Side-chain swaps in an antibody Fv against an Lrp/AsnC family regulator

The starting design is an antibody Fv that sits across an acidic face of an Lrp/AsnC family transcriptional regulator from Paracoccaceae. All structures and effects on binding here are computed, not measured.

Target: MSHCVFVQLRCRPGTAYRVADAIALKEIHSEMYSTSGEYDLLLKLYIPDDADIGRYINEELLDVPEIERSLTTLTFRTF

Starting design: VH: QVQLQQSGPELVRPGVSVKISCKGSGYIFNEEAMHWVKQSHAESLEWIGVIKPWHNRANYNQKFKDKATMTVDISSSTAYLELARLTSEDSAIYYCARKGEHSYQLKYWGQGTLVTVSS VL: DIVMTQTPKFLLVSAGDKVTITCKASQSIYRSLTWYQQKPGQSPKLLIYYASIRAAGVPDRFTGSGYGTDFTFTISTVQAEDLAVYFCQQRRSTTRTFGGGTKVEIK

A model of the two together, with the target as the first chain:
């Protein structure tokens, strides 16, 4: 079982696609998009129900160089 | 259902190349990366690399960079592994594999392709 | 590359015995460890991921634990159908690496 979580990443200027390539090799996301605005990437993740969400994201995702900021959005229900 | 169907066994002579295939069905082939794994014997699994069909880009285990070439044909939903300048050390079962939908581990595996390099 | 050292290489056990297999990573992989089962003549099957999470349909007798560099896989009461080679795999680095495998045989 897993929870759906969205994570937005802000990357050091000029590095967003390099960061995206590094994340793609991890294969920890179901979807990933480049975005405009304050953040550069939007990820959809499924995190195991038994895992600590904050720890999981920190350990599996946020070790990529050039990530400057992240925003995690928890979800409750799919319509 | 996701299925990965690999080409049949190959018996080849040293020094030539072989190209084996893995046809994916039950999913959108262009949307999922394909991994290749070598099994030299029952207790030896080695990751060869991963290819992303949508970019046609491959990332190789350094050990295999001069031995293996991964390609894809999106129109036929088929991934290929080419092994060059074969030696007896290349004799193995080769698997293609794909990650699960919500898990990050290799969930779907082909049946394996036996490559035998005879002297 | 992250080297995965898996022990033991071989276990001969009786049905009902407890099986314990360990993997040691050459550097921290946090919880990015996966356990596969490969029965004779079959492709590997995912059993456990994120060090301790059972994949769907995997019986409760299979458990995993660990963090950092030291990981343990256990079959609490081994059954005849558990005859297989078991592998750990790390996914921390881009180059995935497997442990050397543990062949489990039933007397």
């Amino acid at each position: 079982m897993s929870h759906c979580v969205f994570v937005q990443l802000r990357c050091r200027p000029g590095t967003a696609y390099r960061v995206a390539d590094a994340i793609a090799l991890k294969e920890i996301h179901s979807e990933m998009y480049s975005t405009s605005g304050e953040y550069d990437l939007l990820l959809k993740l499924y995190i195991p129900d038994d895992a600590d969400i904050g720890r999981y994201i920190n350990e599996e995702l946020l070790d990529v160089p050039e990530i400057e900021r992240s925003l995690t959005t928890l979800t409750f229900r799919t319509f | 259902q996701v299925q990965l169907q690999q080409s049949g066994p190959e018996l080849v002579r040293p020094g030539v190349s072989v190209k084996i295939s893995c046809k994916g069905s039950g999913y959108i082939f262009n949307e999922e990366a394909m991994h290749w794994v070598k099994q030299s014997h029952a207790e030896s699994l080695e990751w060869i690399g991963v290819i992303k069909p949508w970019h046609n880009r491959a990332n190789y285990n350094q050990k295999f960079k001069d031995k293996a070439t991964m390609t894809v044909d999106i129109s036929s939903s088929t991934a290929y592994l080419e092994l060059a300048r074969l030696t007896s050390e290349d004799s193995a079962i080769y698997y293609c594999a794909r990650k699960g939908e919500h898990s990050y581990q290799l969930k779907y595996w082909g049946q394996g392709t036996l490559v035998t390099v005879s002297s | 590359d992250i080297v995965m050292t898996q022990t033991p290489k071989f276990l001969l056990v009786s049905a009902g015995d407890k099986v314990t297999i360990t993997c040691k990573a050459s550097q921290s992989i946090y919880r990015s460890l996966t356990w596969y089962q490969q029965k004779p003549g079959q492709s590997p099957k995912l059993l456990i991921y994120y060090a301790s999470i059972r994949a769907a349909g995997v019986p409760d007798r299979f458990t995993g634990s660990g963090y950092g560099t030291d990981f343990t896989f256990t079959i609490s009461t081994v059954q005849a159908e558990d005859l297989a080679v078991y592998f750990c795999q790390q996914r921390r680095s881009t180059t995935r690496t497997f442990g050397g495998g543990t062949k489990v045989e039933i007397k």

HC and LC mark the antibody's heavy and light chains, and residues cited without a chain belong to the target. Numbering is sequential along each chain.

At the centre, HC His35, HC Lys99, HC Tyr104, LC Arg91 and LC Arg96 surround Glu27 in a target loop. The HC's second CDR reaches Asp21 and Leu25 on one helix, while the LC covers Tyr56, Glu59 and Glu60 on another, along with Pro48 and Asp63. Each design is built on, and compared with, the best so far, called the template.

1. HC Lys99 to Arg is expected to enhance affinity. Both side chains lie against Glu27 from CDR-H3, but arginine adds a hydrogen bond to the His29 backbone, probably thanks to its longer reach and extra donors. Nearby, HC His102 gains a bond to Ser2, and LC Arg91 one to the Glu27 backbone. This becomes the template.

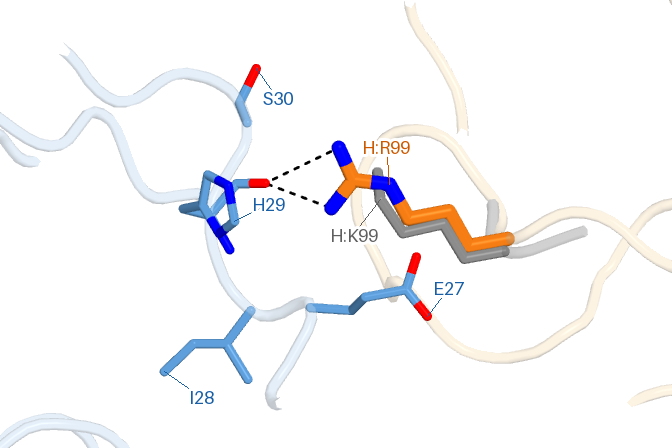
HC Lys99 to Arg, with the old side chain in gray, the new in orange, and target Glu27, Ile28, His29 and Ser30 in blue. Only one of the repeated predictions is pictured each time, with dashes for its possible hydrogen bonds; the text follows the consensus of the predictions, so the two can differ.

2. Together, HC Trp54 to Tyr and LC Ile53 to Thr are predicted to enhance affinity. HC position 54 makes no lasting contact with either ring. In CDR-L2, threonine keeps isoleucine's contact with Pro48, and its hydroxyl bonds to Asp50. LC Tyr67 also bonds to Glu59, while LC Arg31 loses both its salt bridge there and its unfavorable approach to Arg55. Neither swap is tested alone, and both carry forward.

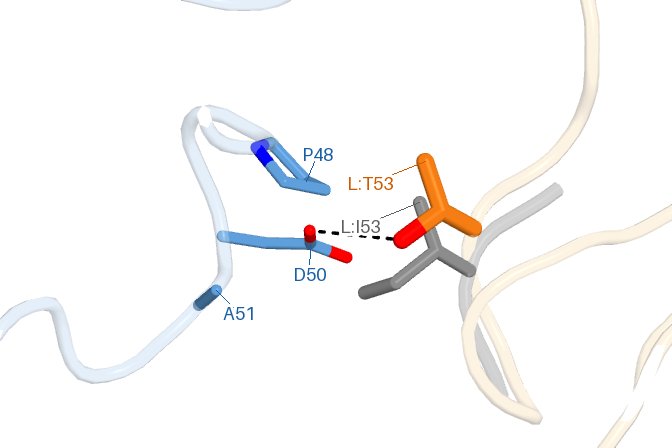
LC Ile53 to Thr beside Pro48, Asp50 and Ala51.

3. Combining HC Asn59 to Ile with HC Arg99 to Lys is expected to reduce affinity. Isoleucine rests on Leu25 as asparagine does, but lysine gives up the His29 backbone bond, and HC Tyr104 loses its hold on Ser30. Given design 1, the return to lysine is the likelier cause. The template stays.

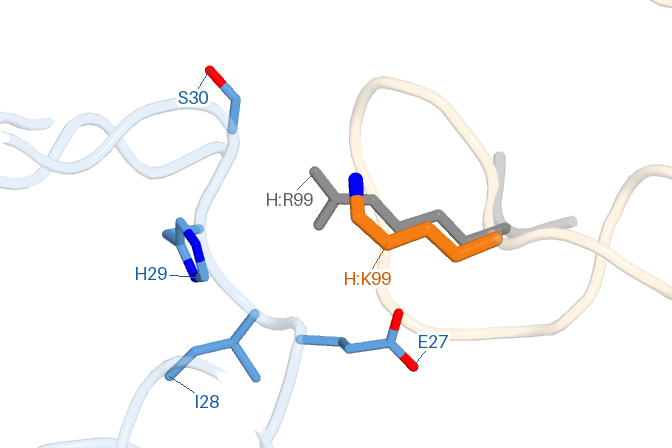
HC Arg99 to Lys near Glu27, His29 and Ser30.

4. LC Tyr30 to Phe leaves predicted affinity about the same and is not kept. Either ring in this CDR-L1 position leans on Glu59, so the hydroxyl appears dispensable.

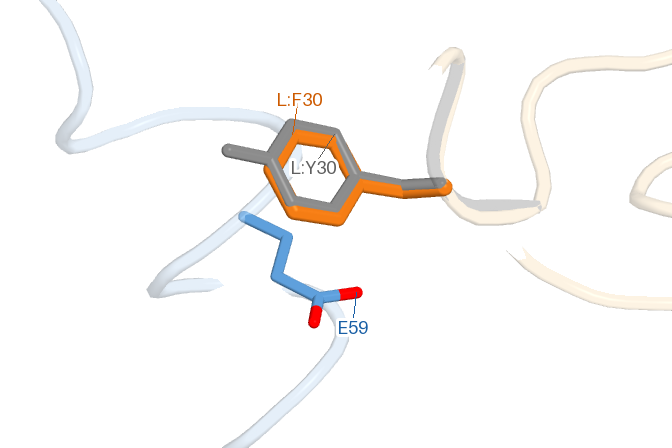
LC Tyr30 to Phe beside Glu59.

5. With LC Arg92 to Ile, a large reduction in affinity is expected. The CDR-L3 arginine forms a salt bridge with Asp63 and a hydrogen bond to the Glu59 backbone. Isoleucine, lacking both charge and side-chain donors, only grazes them, which plausibly explains the drop. HC Tyr104 also loses some packing. Arginine stays.

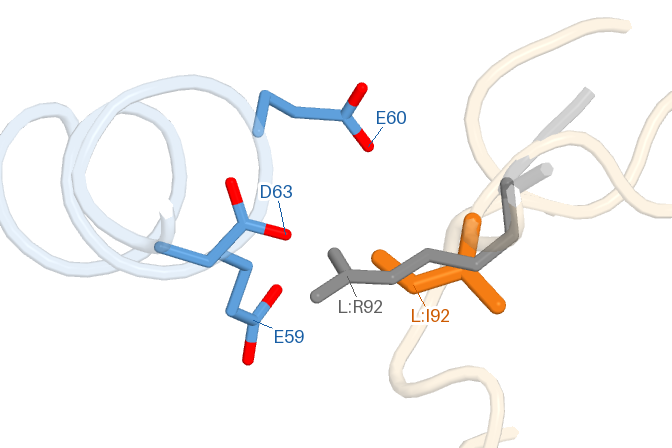
LC Arg92 to Ile with Glu59, Glu60 and Asp63.

6. HC Tyr104 to Trp plus LC Tyr50 to Glu is expected to reduce affinity. The HC tyrosine fits against Ile28, His29, Ser30 and Tyr46 and bonds to the backbone of the last two, whereas tryptophan rests only on Glu27. The LC glutamate loses the old ring's packing with Ala51 and Glu60 and puts negative charge beside the latter. Bulk and repulsion may both contribute, and neither swap is kept.

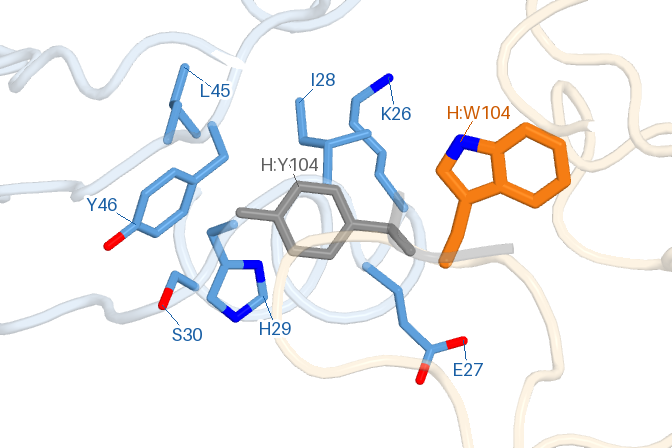
HC Tyr104 to Trp among Glu27, Ile28, His29, Ser30 and Tyr46.

7. Pairing HC Lys52 to Asn with LC Arg92 to Lys makes little difference to expected affinity. The HC swap removes only a glancing contact with Ala24. The LC lysine preserves both the Asp63 salt bridge and the Glu59 backbone bond, suggesting that either long, positive donor can serve here. The template is unchanged.

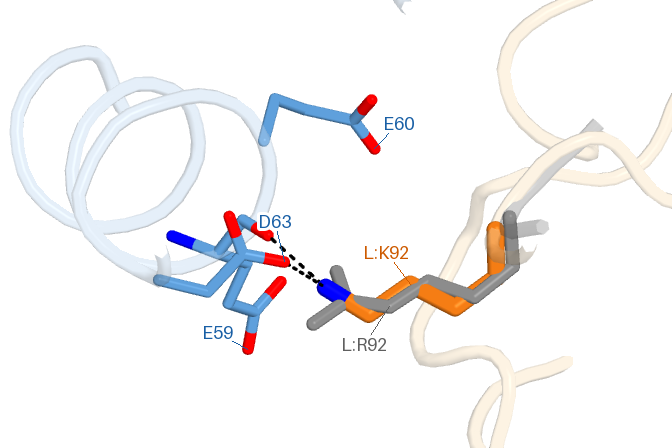
LC Arg92 to Lys with Glu59, Glu60 and Asp63.

8. HC Asn59 to Asp is predicted to be roughly neutral and is not adopted. The two similarly shaped side chains both touch Leu25, a contact that seems indifferent to the added charge.

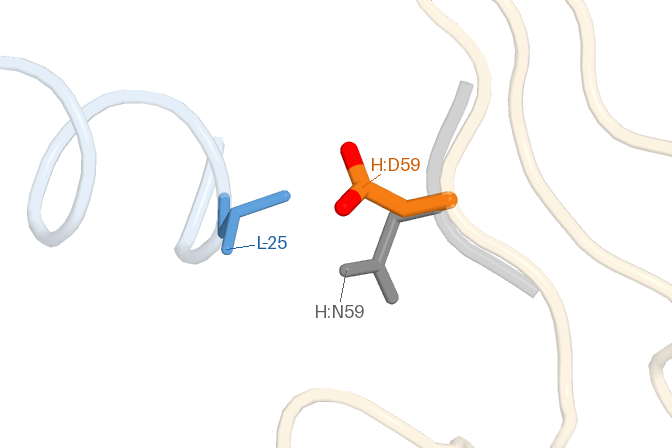
HC Asn59 to Asp beside Leu25.

9. After LC Ser32 to Ala, expected affinity holds about steady. Alanine cannot make serine's hydrogen bond to Glu60 and only brushes that residue. Perhaps the bond is worth little more than the bonds to water it replaces. The template keeps serine.

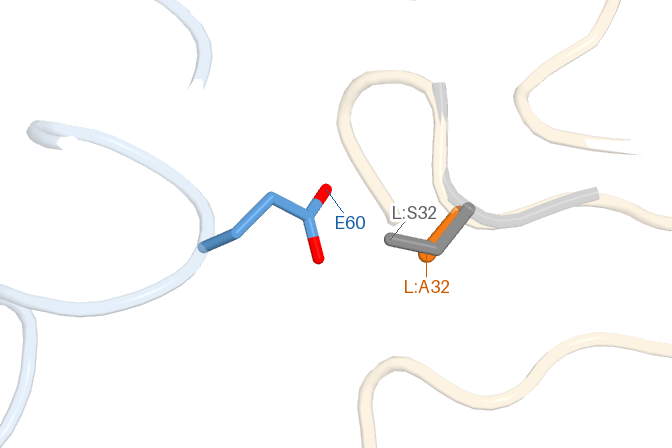
LC Ser32 to Ala beside Glu60.

10. LC Tyr49 to Lys with LC Tyr50 to Leu is expected to reduce affinity sharply. The framework swap at LC position 49 loses only a faint contact with Pro48. Leucine still meets Pro48 and Tyr56 but no longer covers Ala51 and Glu60, and HC Tyr104 slips off His29 and Ser30. Losing the broad LC Tyr50 ring is a plausible cause, though the pairing leaves that open. Both swaps are dropped.

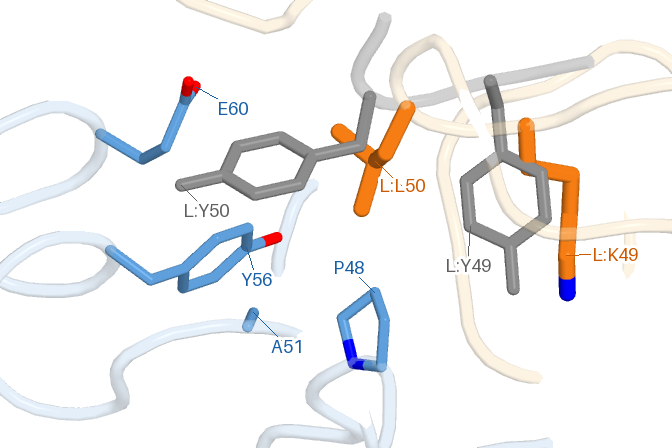
LC Tyr49 to Lys and LC Tyr50 to Leu near Pro48, Ala51, Tyr56 and Glu60.

11. For HC Tyr104 to Phe, no real change in affinity is predicted. Phenylalanine loses the backbone bonds to Ser30 and Tyr46 but lies against Glu27, Ile28 and His29. The ring's fit seems to matter more than its hydroxyl. Tyrosine remains in the template.

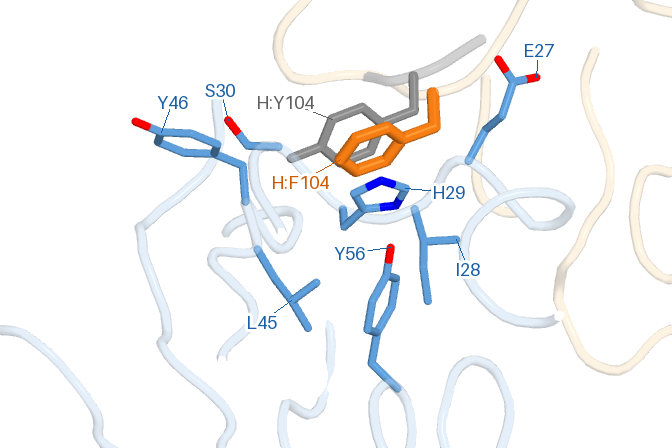
HC Tyr104 to Phe among Glu27, Ile28, His29, Ser30 and Tyr46.

12. HC Lys52 to Leu is expected to enhance affinity. Where lysine just skims Ala24, leucine in this CDR-H2 position settles onto Ala24 and Leu25. A nonpolar side chain likely suits this greasy patch of helix better than a charged one, even though LC Thr94 lets go of Leu25. This becomes the template.

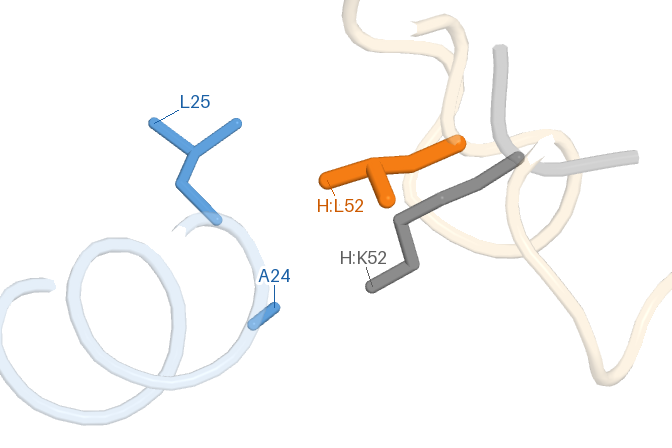
HC Lys52 to Leu beside Ala24 and Leu25.

13. HC Leu52 to Met gives much the same predicted affinity. Methionine covers the same Ala24 and Leu25, consistent with a patch that accepts more than one hydrophobic shape. Leucine stays.

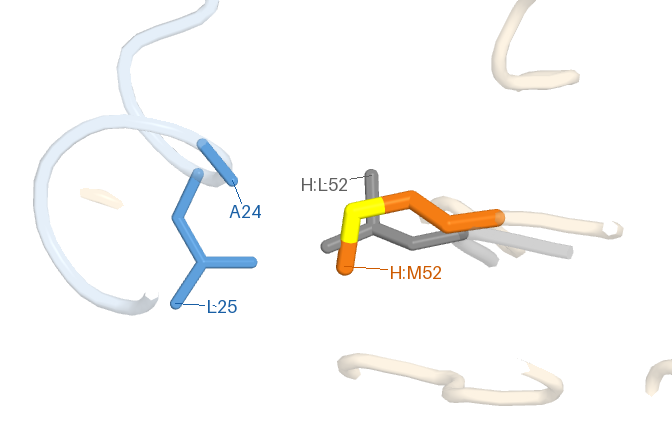
HC Leu52 to Met beside Ala24 and Leu25.

14. Swapping HC Arg99 to Thr is expected to reduce affinity. In this template, arginine lies along Glu27, forms a salt bridge with it and bonds to the His29 backbone. Threonine hardly reaches Glu27 and is presumably too short to replace those contacts. Arginine is retained.

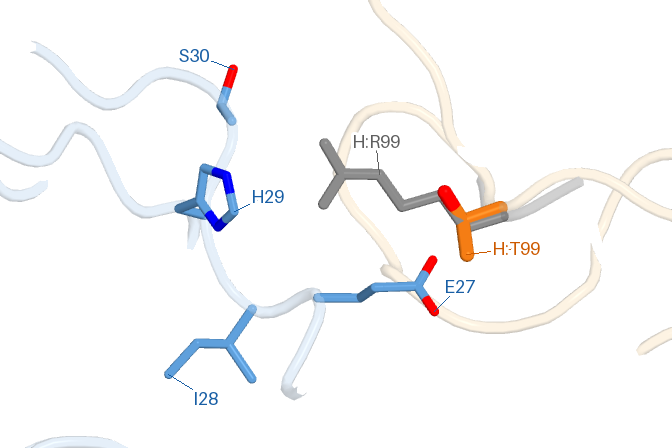
HC Arg99 to Thr near Glu27, His29 and Ser30.

15. LC Tyr30 to Arg and LC Ser32 to His together are predicted to reduce affinity greatly. The local contacts do not explain this: arginine adds a salt bridge to Glu59, and histidine keeps the Glu60 bond while packing against that residue. Crowding is one possibility, since LC Tyr50 leaves Glu60, LC Thr53 leaves Pro48, and LC Tyr67 loses its Glu59 bond. Neither swap carries forward.

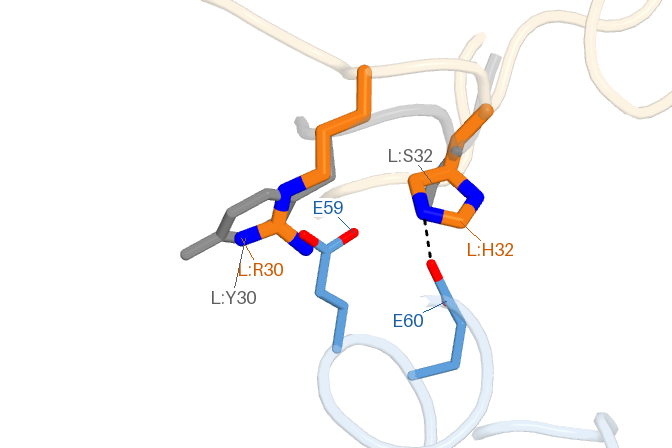
LC Tyr30 to Arg and LC Ser32 to His with Glu59 and Glu60.

16. HC His102 to Arg with LC Arg91 to Lys is expected to enhance affinity. The CDR-H3 arginine keeps histidine's Ser2 bond and Tyr46 contact. The CDR-L3 lysine keeps the backbone bonds to Lys26 and Glu27 and now also nestles against Glu27, while HC Tyr104 gains a bond to the Ser30 side chain. A closer fit around the loop may be the reason, but neither swap can be credited alone. Both are kept.

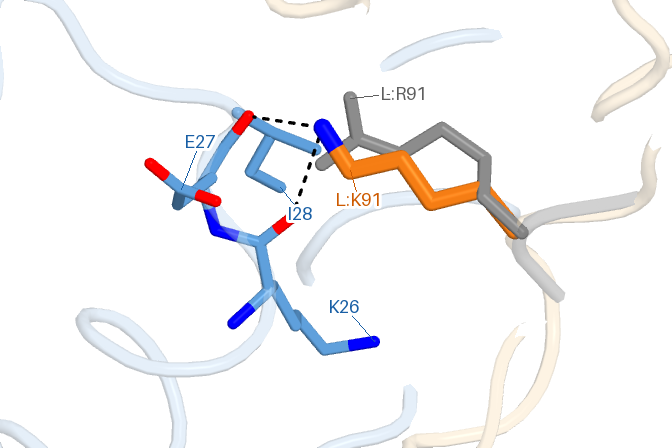
LC Arg91 to Lys beside Lys26, Glu27 and Ile28.

Design 16 is the best overall, with predicted affinity far above the start. It carries HC Lys52 to Leu, HC Trp54 to Tyr, HC Lys99 to Arg, HC His102 to Arg, LC Ile53 to Thr and LC Arg91 to Lys.

Final design: VH: QVQLQQSGPELVRPGVSVKISCKGSGYIFNEEAMHWVKQSHAESLEWIGVILPYHNRANYNQKFKDKATMTVDISSSTAYLELARLTSEDSAIYYCARRGERSYQLKYWGQGTLVTVSS VL: DIVMTQTPKFLLVSAGDKVTITCKASQSIYRSLTWYQQKPGQSPKLLIYYASTRAAGVPDRFTGSGYGTDFTFTISTVQAEDLAVYFCQQKRSTTRTFGGGTKVEIK

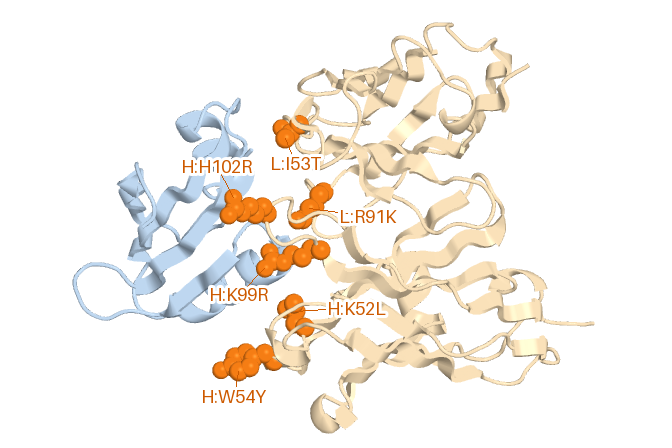
The final complex, with the target in pale blue, the antibody in pale orange and side chains that differ from the start as orange spheres.

Against this target, the predictions favor positive side chains that reach both an acid and the nearby backbone: arginine at HC 99 for Glu27 and His29, and arginine or lysine at LC 92 for Asp63 and Glu59. LC Lys91 and the unvaried LC Arg96 add to the grip around Glu27. They also favor leucine or methionine at HC 52 over Ala24 and Leu25, tyrosine or phenylalanine at HC 104 and, judging from paired swaps, tyrosine at LC 50, threonine at LC 53 and arginine at HC 102.

HC 59, LC 30 and LC 32 tolerate conservative swaps. The changes to avoid, by these predictions, are short, uncharged residues at HC 99 or LC 92 and, less certainly, tryptophan at HC 104, loss of the LC 50 ring, or the arginine and histidine pair at LC 30 and 32. Even on this acidic face, an extra salt bridge does not guarantee higher predicted affinity.